The binder covers a strongly basic patch on the ribonuclease P protein component from Ignavibacteria, where arginines and lysines from helices and nearby loops surround an exposed valine. The starting design is a 79-residue minibinder that meets this surface mainly with its third and fourth helices.

Target sequence: MLLKTDNKHKRKLKSKKAIEEIFNSGKVVYSPDKKYRAHYLLHSNTDEFGVKFSVAVSKKAGNAVWRNRVKRLIRETNRLCNKELNDCCLQNKVELKIVFATNKINEKNSRKISLTDTQPPIEEILKRIKSGITSS

Starting binder: NKKILKEAEKYAEKYSSNSFSMDEVVKELRKLFNEKELEKAMLIFIEKVIEDNPDLIEERDRLDTIEALEEDFEEILEQ

This is the structural model for those sequences.
């Protein structure tokens, strides 16, 4: 049921329609440095609880090489840091769908980027989403 | 052939430097090559982009990056 968690295909949002719904109807949270944002939706009437996520990087932000690098760093940060949020979703019996996105970061201003650059702002996004679940 | 290699590498450099978007690369290569030649040009283009960006492409990311470049290129061809 829950979470077998790092089945990479089962925790990923793959539908363009699902992603578009999240952008259109979801809540938005920004990292404090404004480099990243996330759009998210909560559902409580569902068969499967926990976190599902995807990463969207605009084609305007950089070429496919740079965009792929950024996507991988965000995915790795999420994998390292989402346990508390996932556990919170399980305890509250909700499905959380998140789309992470770049906001002010792009290839021109941040060509060299590493996990050290990415982890703190993404961690803060995850903390803020968790707070939103628990405070209603 | 020699022309396919030359043009594919030329536009790979322009793409890597962000002088050309993928739309612009495909547009120019379509002017020069038929469908069979264009497939060869795409493969050469991708290999050159990979070679030119070692600092952004770790070995574990190589296949994902190739797939991303192929997807972008082919998406434009289908327009």
């Amino acid at each position: 049921m829950l979470l077998k968690t790092d089945n990479k295909h089962k925790r990923k949002l793959k539908s363009k329609k699902a992603i578009e719904e999240i952008f259109n109807s979801g809540k938005v949270v920004y990292s404090p440095d404004k480099k990243y944002r996330a759009h998210y939706l909560l559902h409580s009437n569902t068969d499967e609880f926990g976190v599902k996520f995807s990463v969207a990087v605009s084609k305007k932000a950089g070429n496919a090489v740079w965009r792929n690098r950024v996507k991988r760093l965000i995915r790795e940060t999420n994998r390292l840091c989402n346990k508390e949020l996932n556990d919170c979703c399980l305890q509250n019996k909700v499905e959380l769908k998140i789309v992470f996105a770049t906001n002010k970061i792009n290839e021109k201003n941040s060509r060299k980027i590493s996990l050290t650059d990415t982890q703190p702002p993404i961690e803060e996004i995850l903390k803020r989403i968790k707070s939103g679940i628990t405070s209603s | 052939n020699k022309k396919i290699l030359k043009e594919a590498e030329k536009y790979a450099e322009k793409y890597s430097s962000n002088s050309f978007s993928m739309d612009e690369v495909v547009k120019e290569l379509r002017k020069l090559f038929n469908e069979k030649e264009l497939e060869k040009a795409m493969l050469i283009f991708i290999e050159k982009v990979i070679e030119d960006n070692p600092d952004l492409i770790e070995e574990r990311d190589r296949l994902d990056t190739i797939e991303a470049l192929e997807e972008d290129f082919e998406e434009i061809l289908e327009q």

All structures and binding outcomes here are computed predictions, and none has been measured. Each mutant is compared with the baseline, the best design up to that point. Substitutions are always in the binder.

What happens with D to N at position 64 and E to D at position 75? The pair is predicted to diminish binding sharply. In the baseline, the binder's D64 and E75 form salt bridges with the target's R72 and K59. One substitution removes a charge and the other shortens its reach, so either could be responsible, but the mutant cannot be placed reliably.

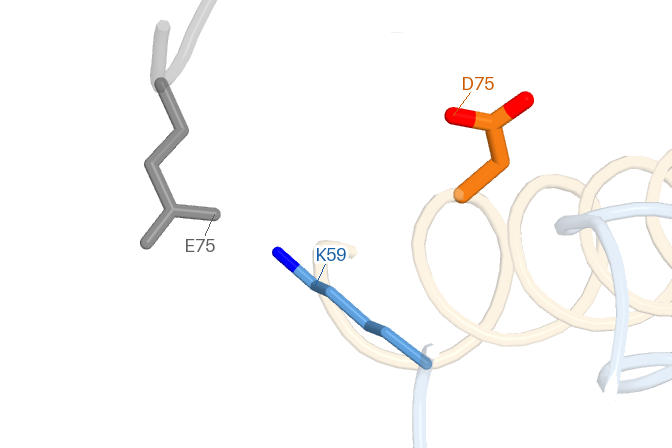
E to D at position 75 near the target's K59, overlaid on the baseline pose, with the old side chain gray, the new one orange and target residues blue. Each close-up shows one of several predicted models, with close polar atoms joined by dashes; only those that persist from model to model count as bonds in the text.

How does E to L at position 74 fare? It is predicted to diminish binding. Neither side chain at this fourth-helix position holds a steady contact with the target, so the contacts leave the result unexplained.

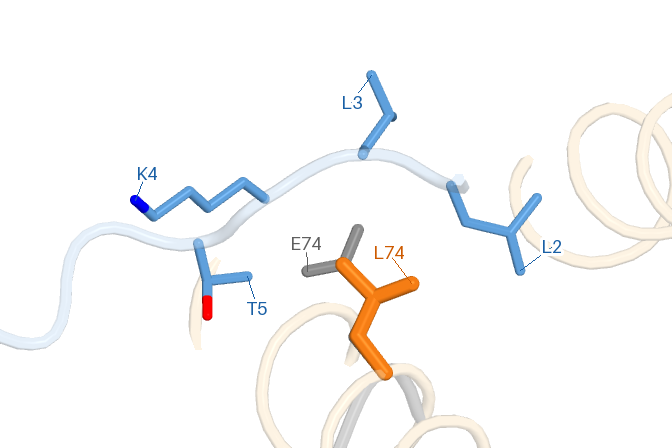
E to L at position 74, with the old binder overlaid on the new pose, and target residues L2, L3, K4 and T5.

What about Y to V at position 15 with D to S at position 61? Predicted binding is greatly diminished, and no dependable pose emerges. The binder's Y15, in the first helix, rests against the target's N63 and hydrogen-bonds to the backbone of A64, while D61 pairs with the target's R72. Valine cannot make that hydrogen bond, and serine has no charge to offer.

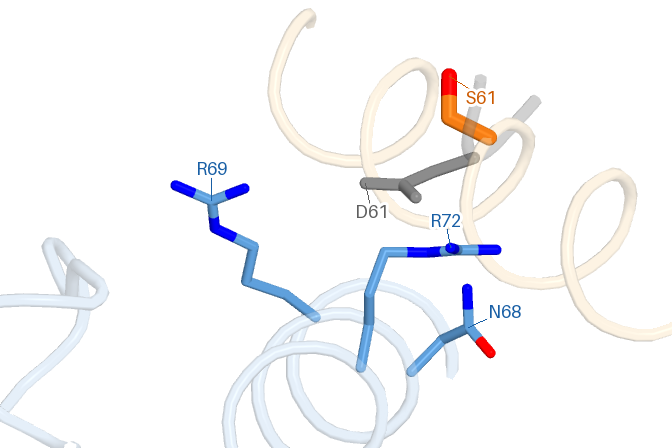
D to S at position 61, overlaid on the baseline pose, with the target's N68, R69 and R72.

Does P to K at position 54 make a difference? Yes, it is predicted to boost binding and becomes the baseline. Neither residue steadily touches the target, but the binder's L56 gains packing against the target's R69, while its D72 loses a salt bridge to K59. Replacing proline may let the end of the third helix settle differently.

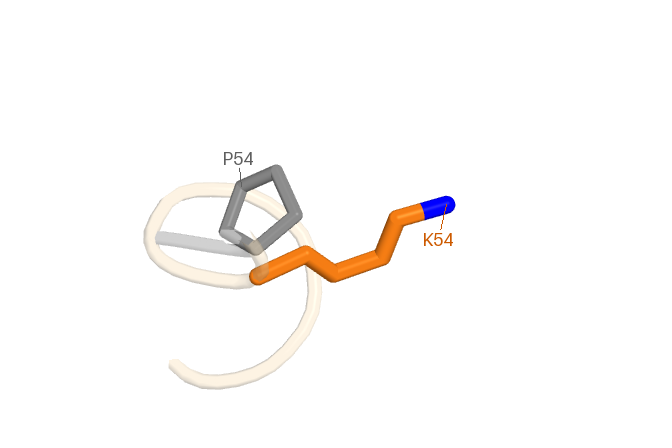
P to K at position 54, with no target residue close enough to draw.

What does N to Q at position 53 do? The model predicts greatly diminished binding and gives no trustworthy pose. The binder's N53 lies against the target's V65 and hydrogen-bonds to R111. Glutamine carries the same amide one carbon farther out, which may not fit these particular surroundings.

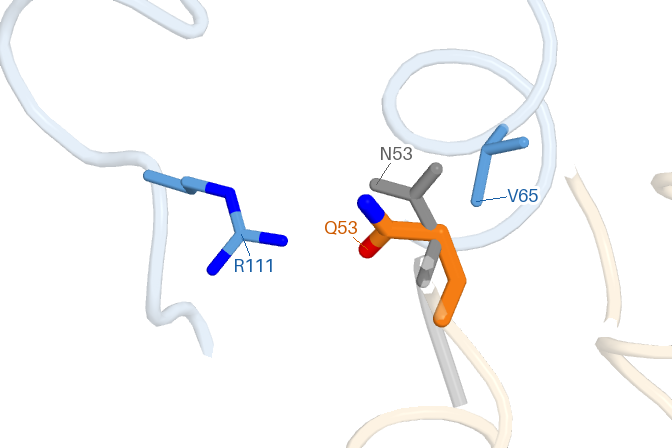
N to Q at position 53, overlaid on the baseline pose, with the target's V65 and R111.

And L to F at position 56 with E to Q at position 75? Together they are predicted to diminish binding steeply. F56 keeps the target's V65 and R69 but trades R111 for W66, and the binder's N53 and D55 lose R111 too. Q75 reduces the salt bridge with the target's K59 to a hydrogen bond. The binder's N18 gains N63 and its D72 regains K59, but losing R111 plausibly outweighs both.

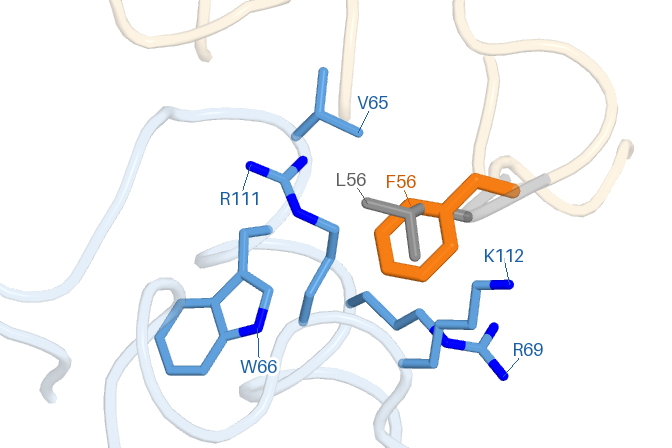
L to F at position 56, with the target's V65, W66, R69, R111 and K112.

What comes of D to E at position 55 and R to E at position 60? A large drop in binding is predicted. E55 preserves the salt bridge to the target's R111, but E60 has no steady contact, whereas R60 pairs with the target's E76 despite lying near the like-charged R72. That lost pair is the likelier cause, suggesting that even a basic surface has places for a positive partner.

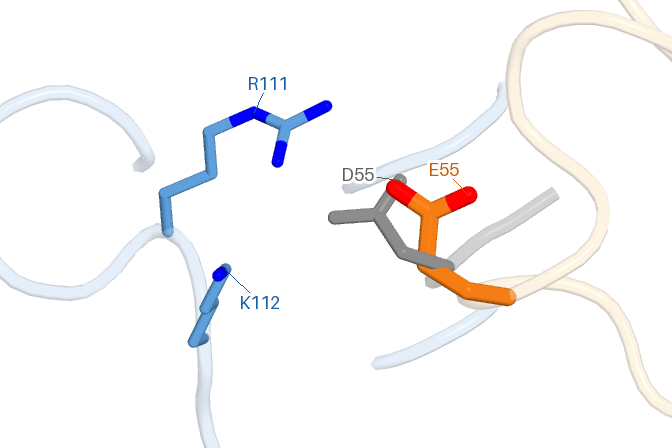
D to E at position 55, with the target's R111 and K112.

How do D to L at position 52 and D to E at position 72 perform? They are predicted to boost binding, and both join the baseline. L52 grazes the target's R111, where aspartate has no steady contact, and E72 keeps the salt bridge to R67. The binder's L69 gains packing on the target's V65, while E75 loses K59. Better nonpolar contact may contribute, though neither substitution can be credited alone.

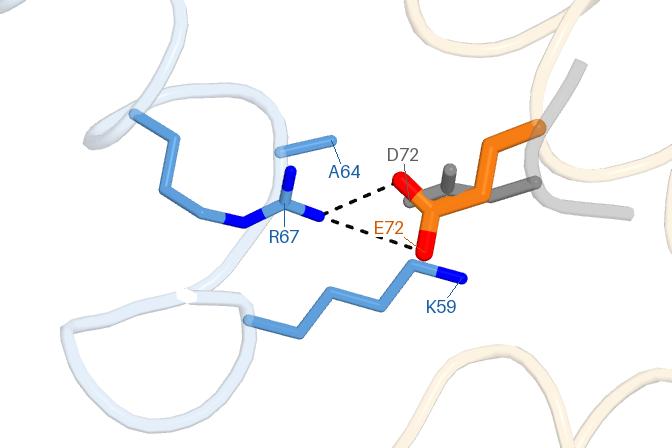
D to E at position 72, with the target's K59, A64 and R67.

What is the effect of L to W at position 69? It is predicted to diminish binding severely, leaving the binder's placement uncertain. The binder's L69 sits against the target's V65, and the much larger indole ring probably does not fit there.

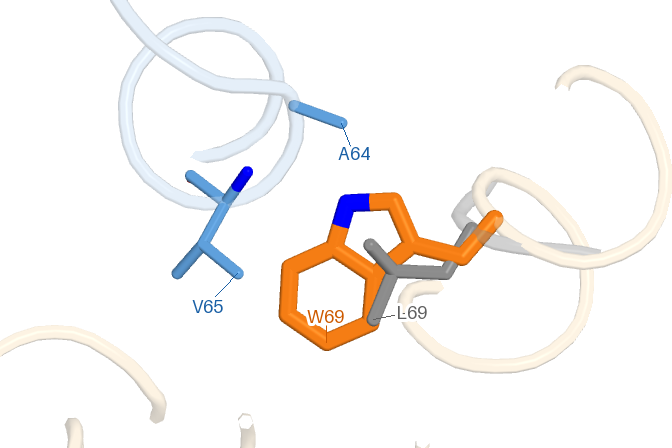
L to W at position 69, overlaid on the baseline pose, with the target's A64 and V65.

What if N to Q at position 53 is combined with E to L at position 74? This mutant is predicted to boost binding and takes over as the baseline. Q53 stays against the target's V65 but moves its hydrogen bond from R111 to N63, which the binder's N18 now also bonds to. L74 still has no steady contact. Each substitution fares poorly alone on an earlier baseline, so their effect appears to depend on each other or on the changes adopted since.

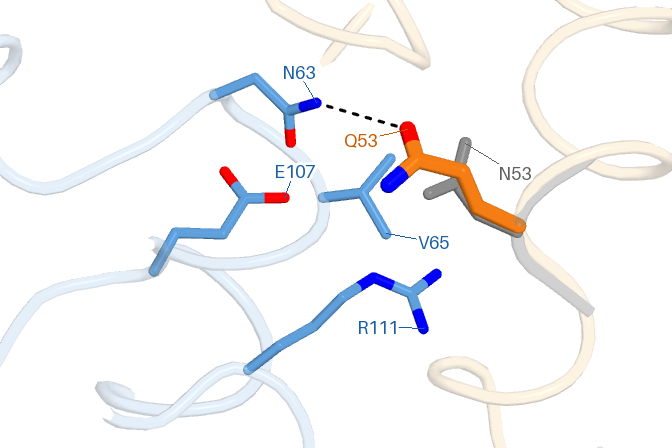
N to Q at position 53, with the target's N63, V65, E107 and R111.

Where do S to L at position 16 and L to I at position 56 lead? To diminished binding, according to the prediction. Position 16 only brushes the target's N63 either way. I56 keeps the target's V65 and R111 and the backbone hydrogen bond to R69, but stops packing against R69. The binder's A68 gains contact with the target's N68, yet N18 and Q53 lose their hydrogen bonds, which may be the greater cost.

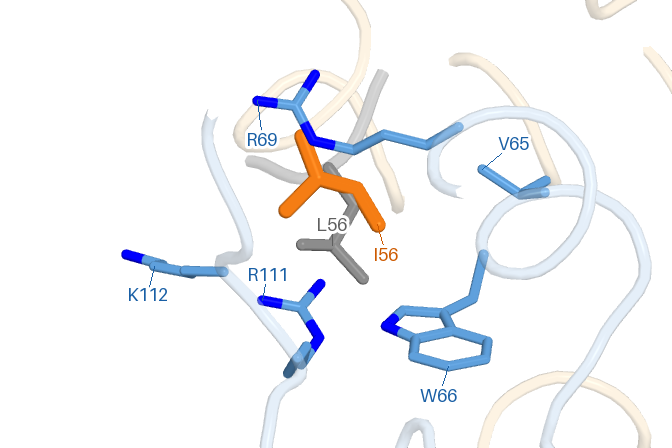
L to I at position 56, with the target's V65, W66, R69, R111 and K112.

How about V to I at position 49 with D to H at position 64? Binding is predicted to diminish greatly, and the binder adopts a different pose in which neither new residue has a steady contact. V49 only skims the target's V65, whereas D64 hydrogen-bonds to its N68 and both packs and pairs with its R72. Losing that carboxylate seems the more probable cause.

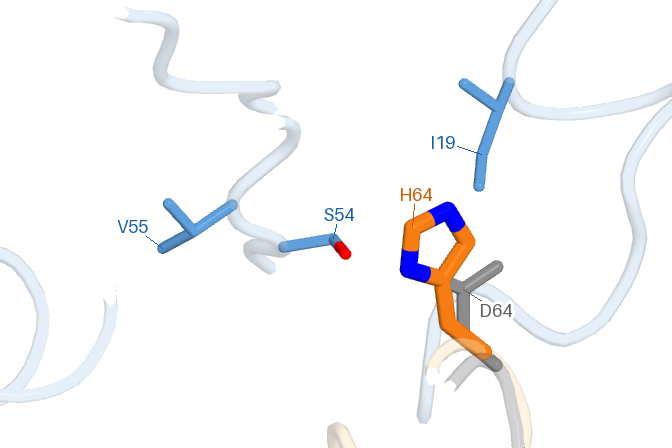
D to H at position 64, with the old binder overlaid on the new pose, and the target's I19, S54 and V55.

What follows from L to V at position 56 and E to H at position 58? The two are predicted to diminish binding. The smaller V56 retains only the target's R111, giving up V65 and R69. In the adjoining loop, H58 makes a glancing contact with R69 in place of a salt bridge, and the binder's Q53 loses its bond to N63. Both substitutions appear to loosen the hold on R69.

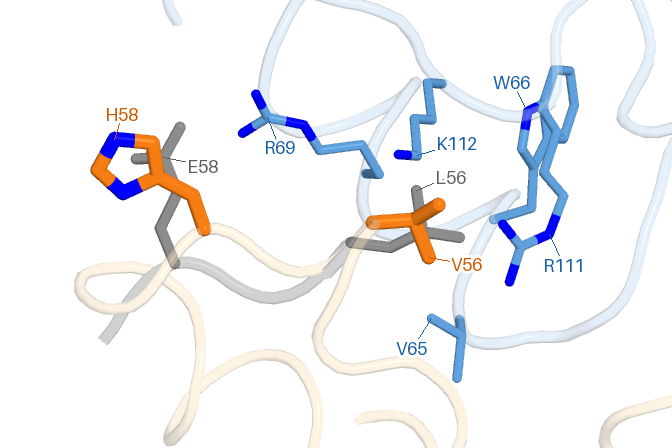
L to V at position 56 and E to H at position 58, with the target's V65, W66, R69, R111 and K112.

What results from D to Y at position 55 and D to N at position 61? The prediction is for much diminished binding, with no reliable arrangement of the complex. The binder's D55 bridges the target's R111 and K112, and D61 pairs with its R72. Neutral replacements cannot form these salt bridges, which probably explains the decline.

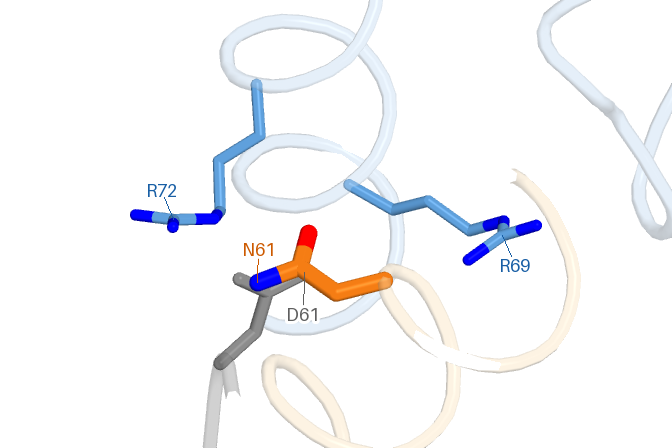
D to N at position 61, overlaid on the baseline pose, with the target's R69 and R72.

And if Q to S at position 53 accompanies D to S at position 55? Predicted binding diminishes. S53 still touches the target's V65, but neither it nor the binder's N18 bonds to N63. S55 makes only faint contact with the target's K112, in place of two salt bridges. New packing between the binder's L69 and the target's A64 apparently does not compensate.

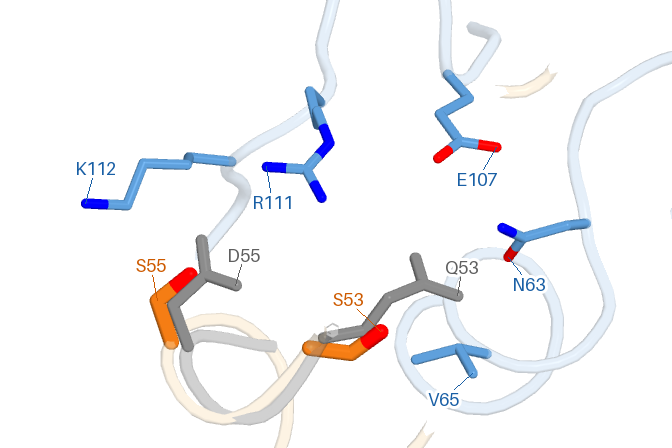
Q to S at position 53 and D to S at position 55, with the target's N63, V65, E107, R111 and K112.

What do E to D at position 58 and E to K at position 72 bring? They are predicted to diminish binding heavily. D58 keeps the salt bridge to the target's R69, but K72 gives up the one to R67 and places a positive charge near the target's K59. The binder's D64 also loses its hydrogen bond to N68. The charge reversal is the likelier culprit.

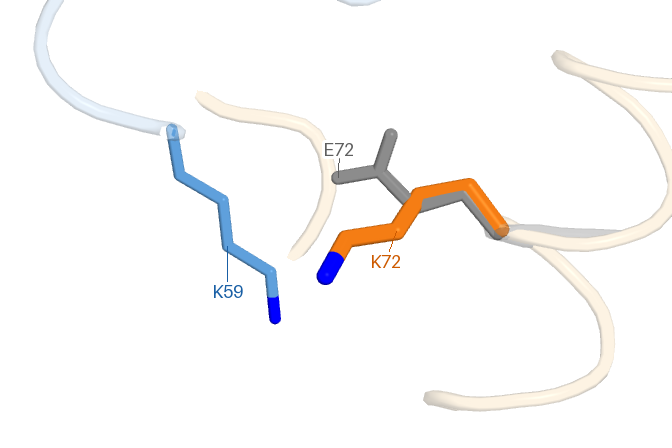
E to K at position 72, with the old binder overlaid on the new pose, and the target's K59.

How does the binder respond to Q to K at position 53 and D to Y at position 61? Its binding is predicted to diminish drastically, and its pose is unresolved. Lysine replaces the amide that bonds to the target's N63 with a positive charge near R111, while tyrosine removes an acidic partner of the target's R72. Either could be unfavorable.

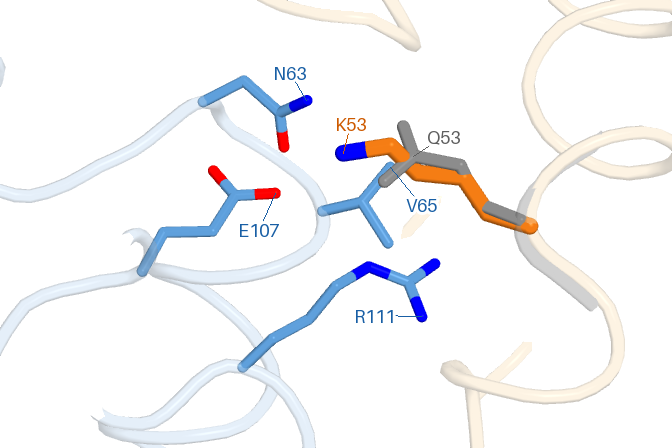
Q to K at position 53, overlaid on the baseline pose, with the target's N63, V65, E107 and R111.

What happens with L to F at position 69 and E to I at position 72? Greatly diminished binding is predicted, without a credible pose. Phenylalanine may crowd the target's V65, as tryptophan seems to, and isoleucine cannot keep the salt bridge to the target's R67.

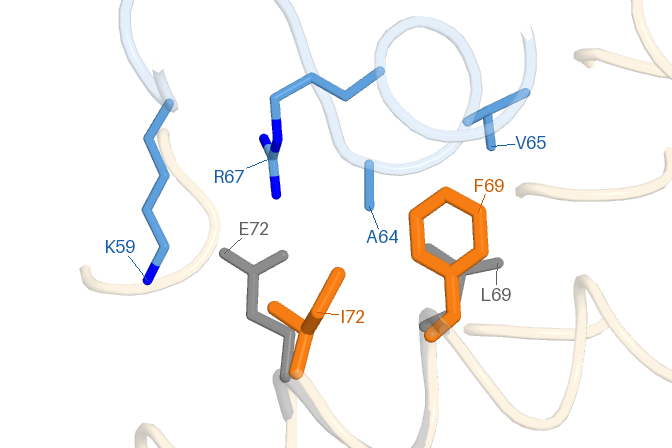
L to F at position 69 and E to I at position 72, overlaid on the baseline pose, with the target's K59, A64, V65 and R67.

The best design overall carries D to L at position 52, N to Q at position 53, P to K at position 54, D to E at position 72 and E to L at position 74. It is predicted to bind far better than the starting design, and its interface is modelled with confidence.

Final binder: NKKILKEAEKYAEKYSSNSFSMDEVVKELRKLFNEKELEKAMLIFIEKVIELQKDLIEERDRLDTIEALEEEFLEILEQ

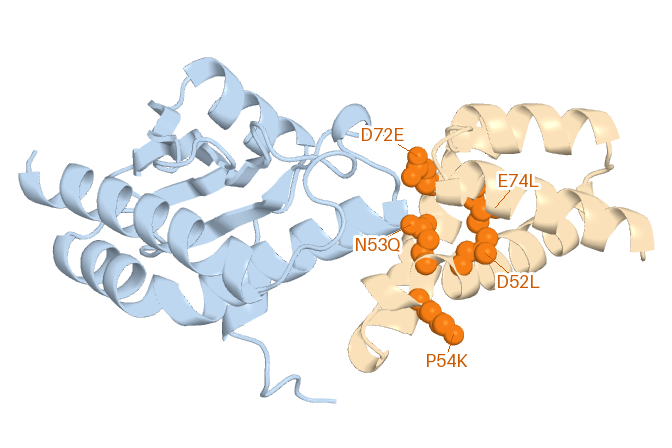
The final complex, with the target pale blue, the binder pale orange and side chains that differ from the start as orange spheres.

What does this target want from a binder? The predictions favor a compact nonpolar center ringed by matched charges. The binder's L56, I57, T65 and L69 cover the target's V65, with leucine preferred at 56 and 69. Around them, acids meet the target's basic residues: D55 with R111 and K112, E58 with R69, D61 and D64 with R72, and E72 with R67. The binder's R60 supplies a positive partner for the target's E76. Its Y15, N18 and Q53 engage the target's N63, although the glutamine is favored only alongside other changes.

The predictions argue against aromatic rings at binder positions 56 and 69, isoleucine or valine at 56, and neutralizing or reversing the paired charges. Most of this evidence comes from double mutants, so individual contributions remain inferences.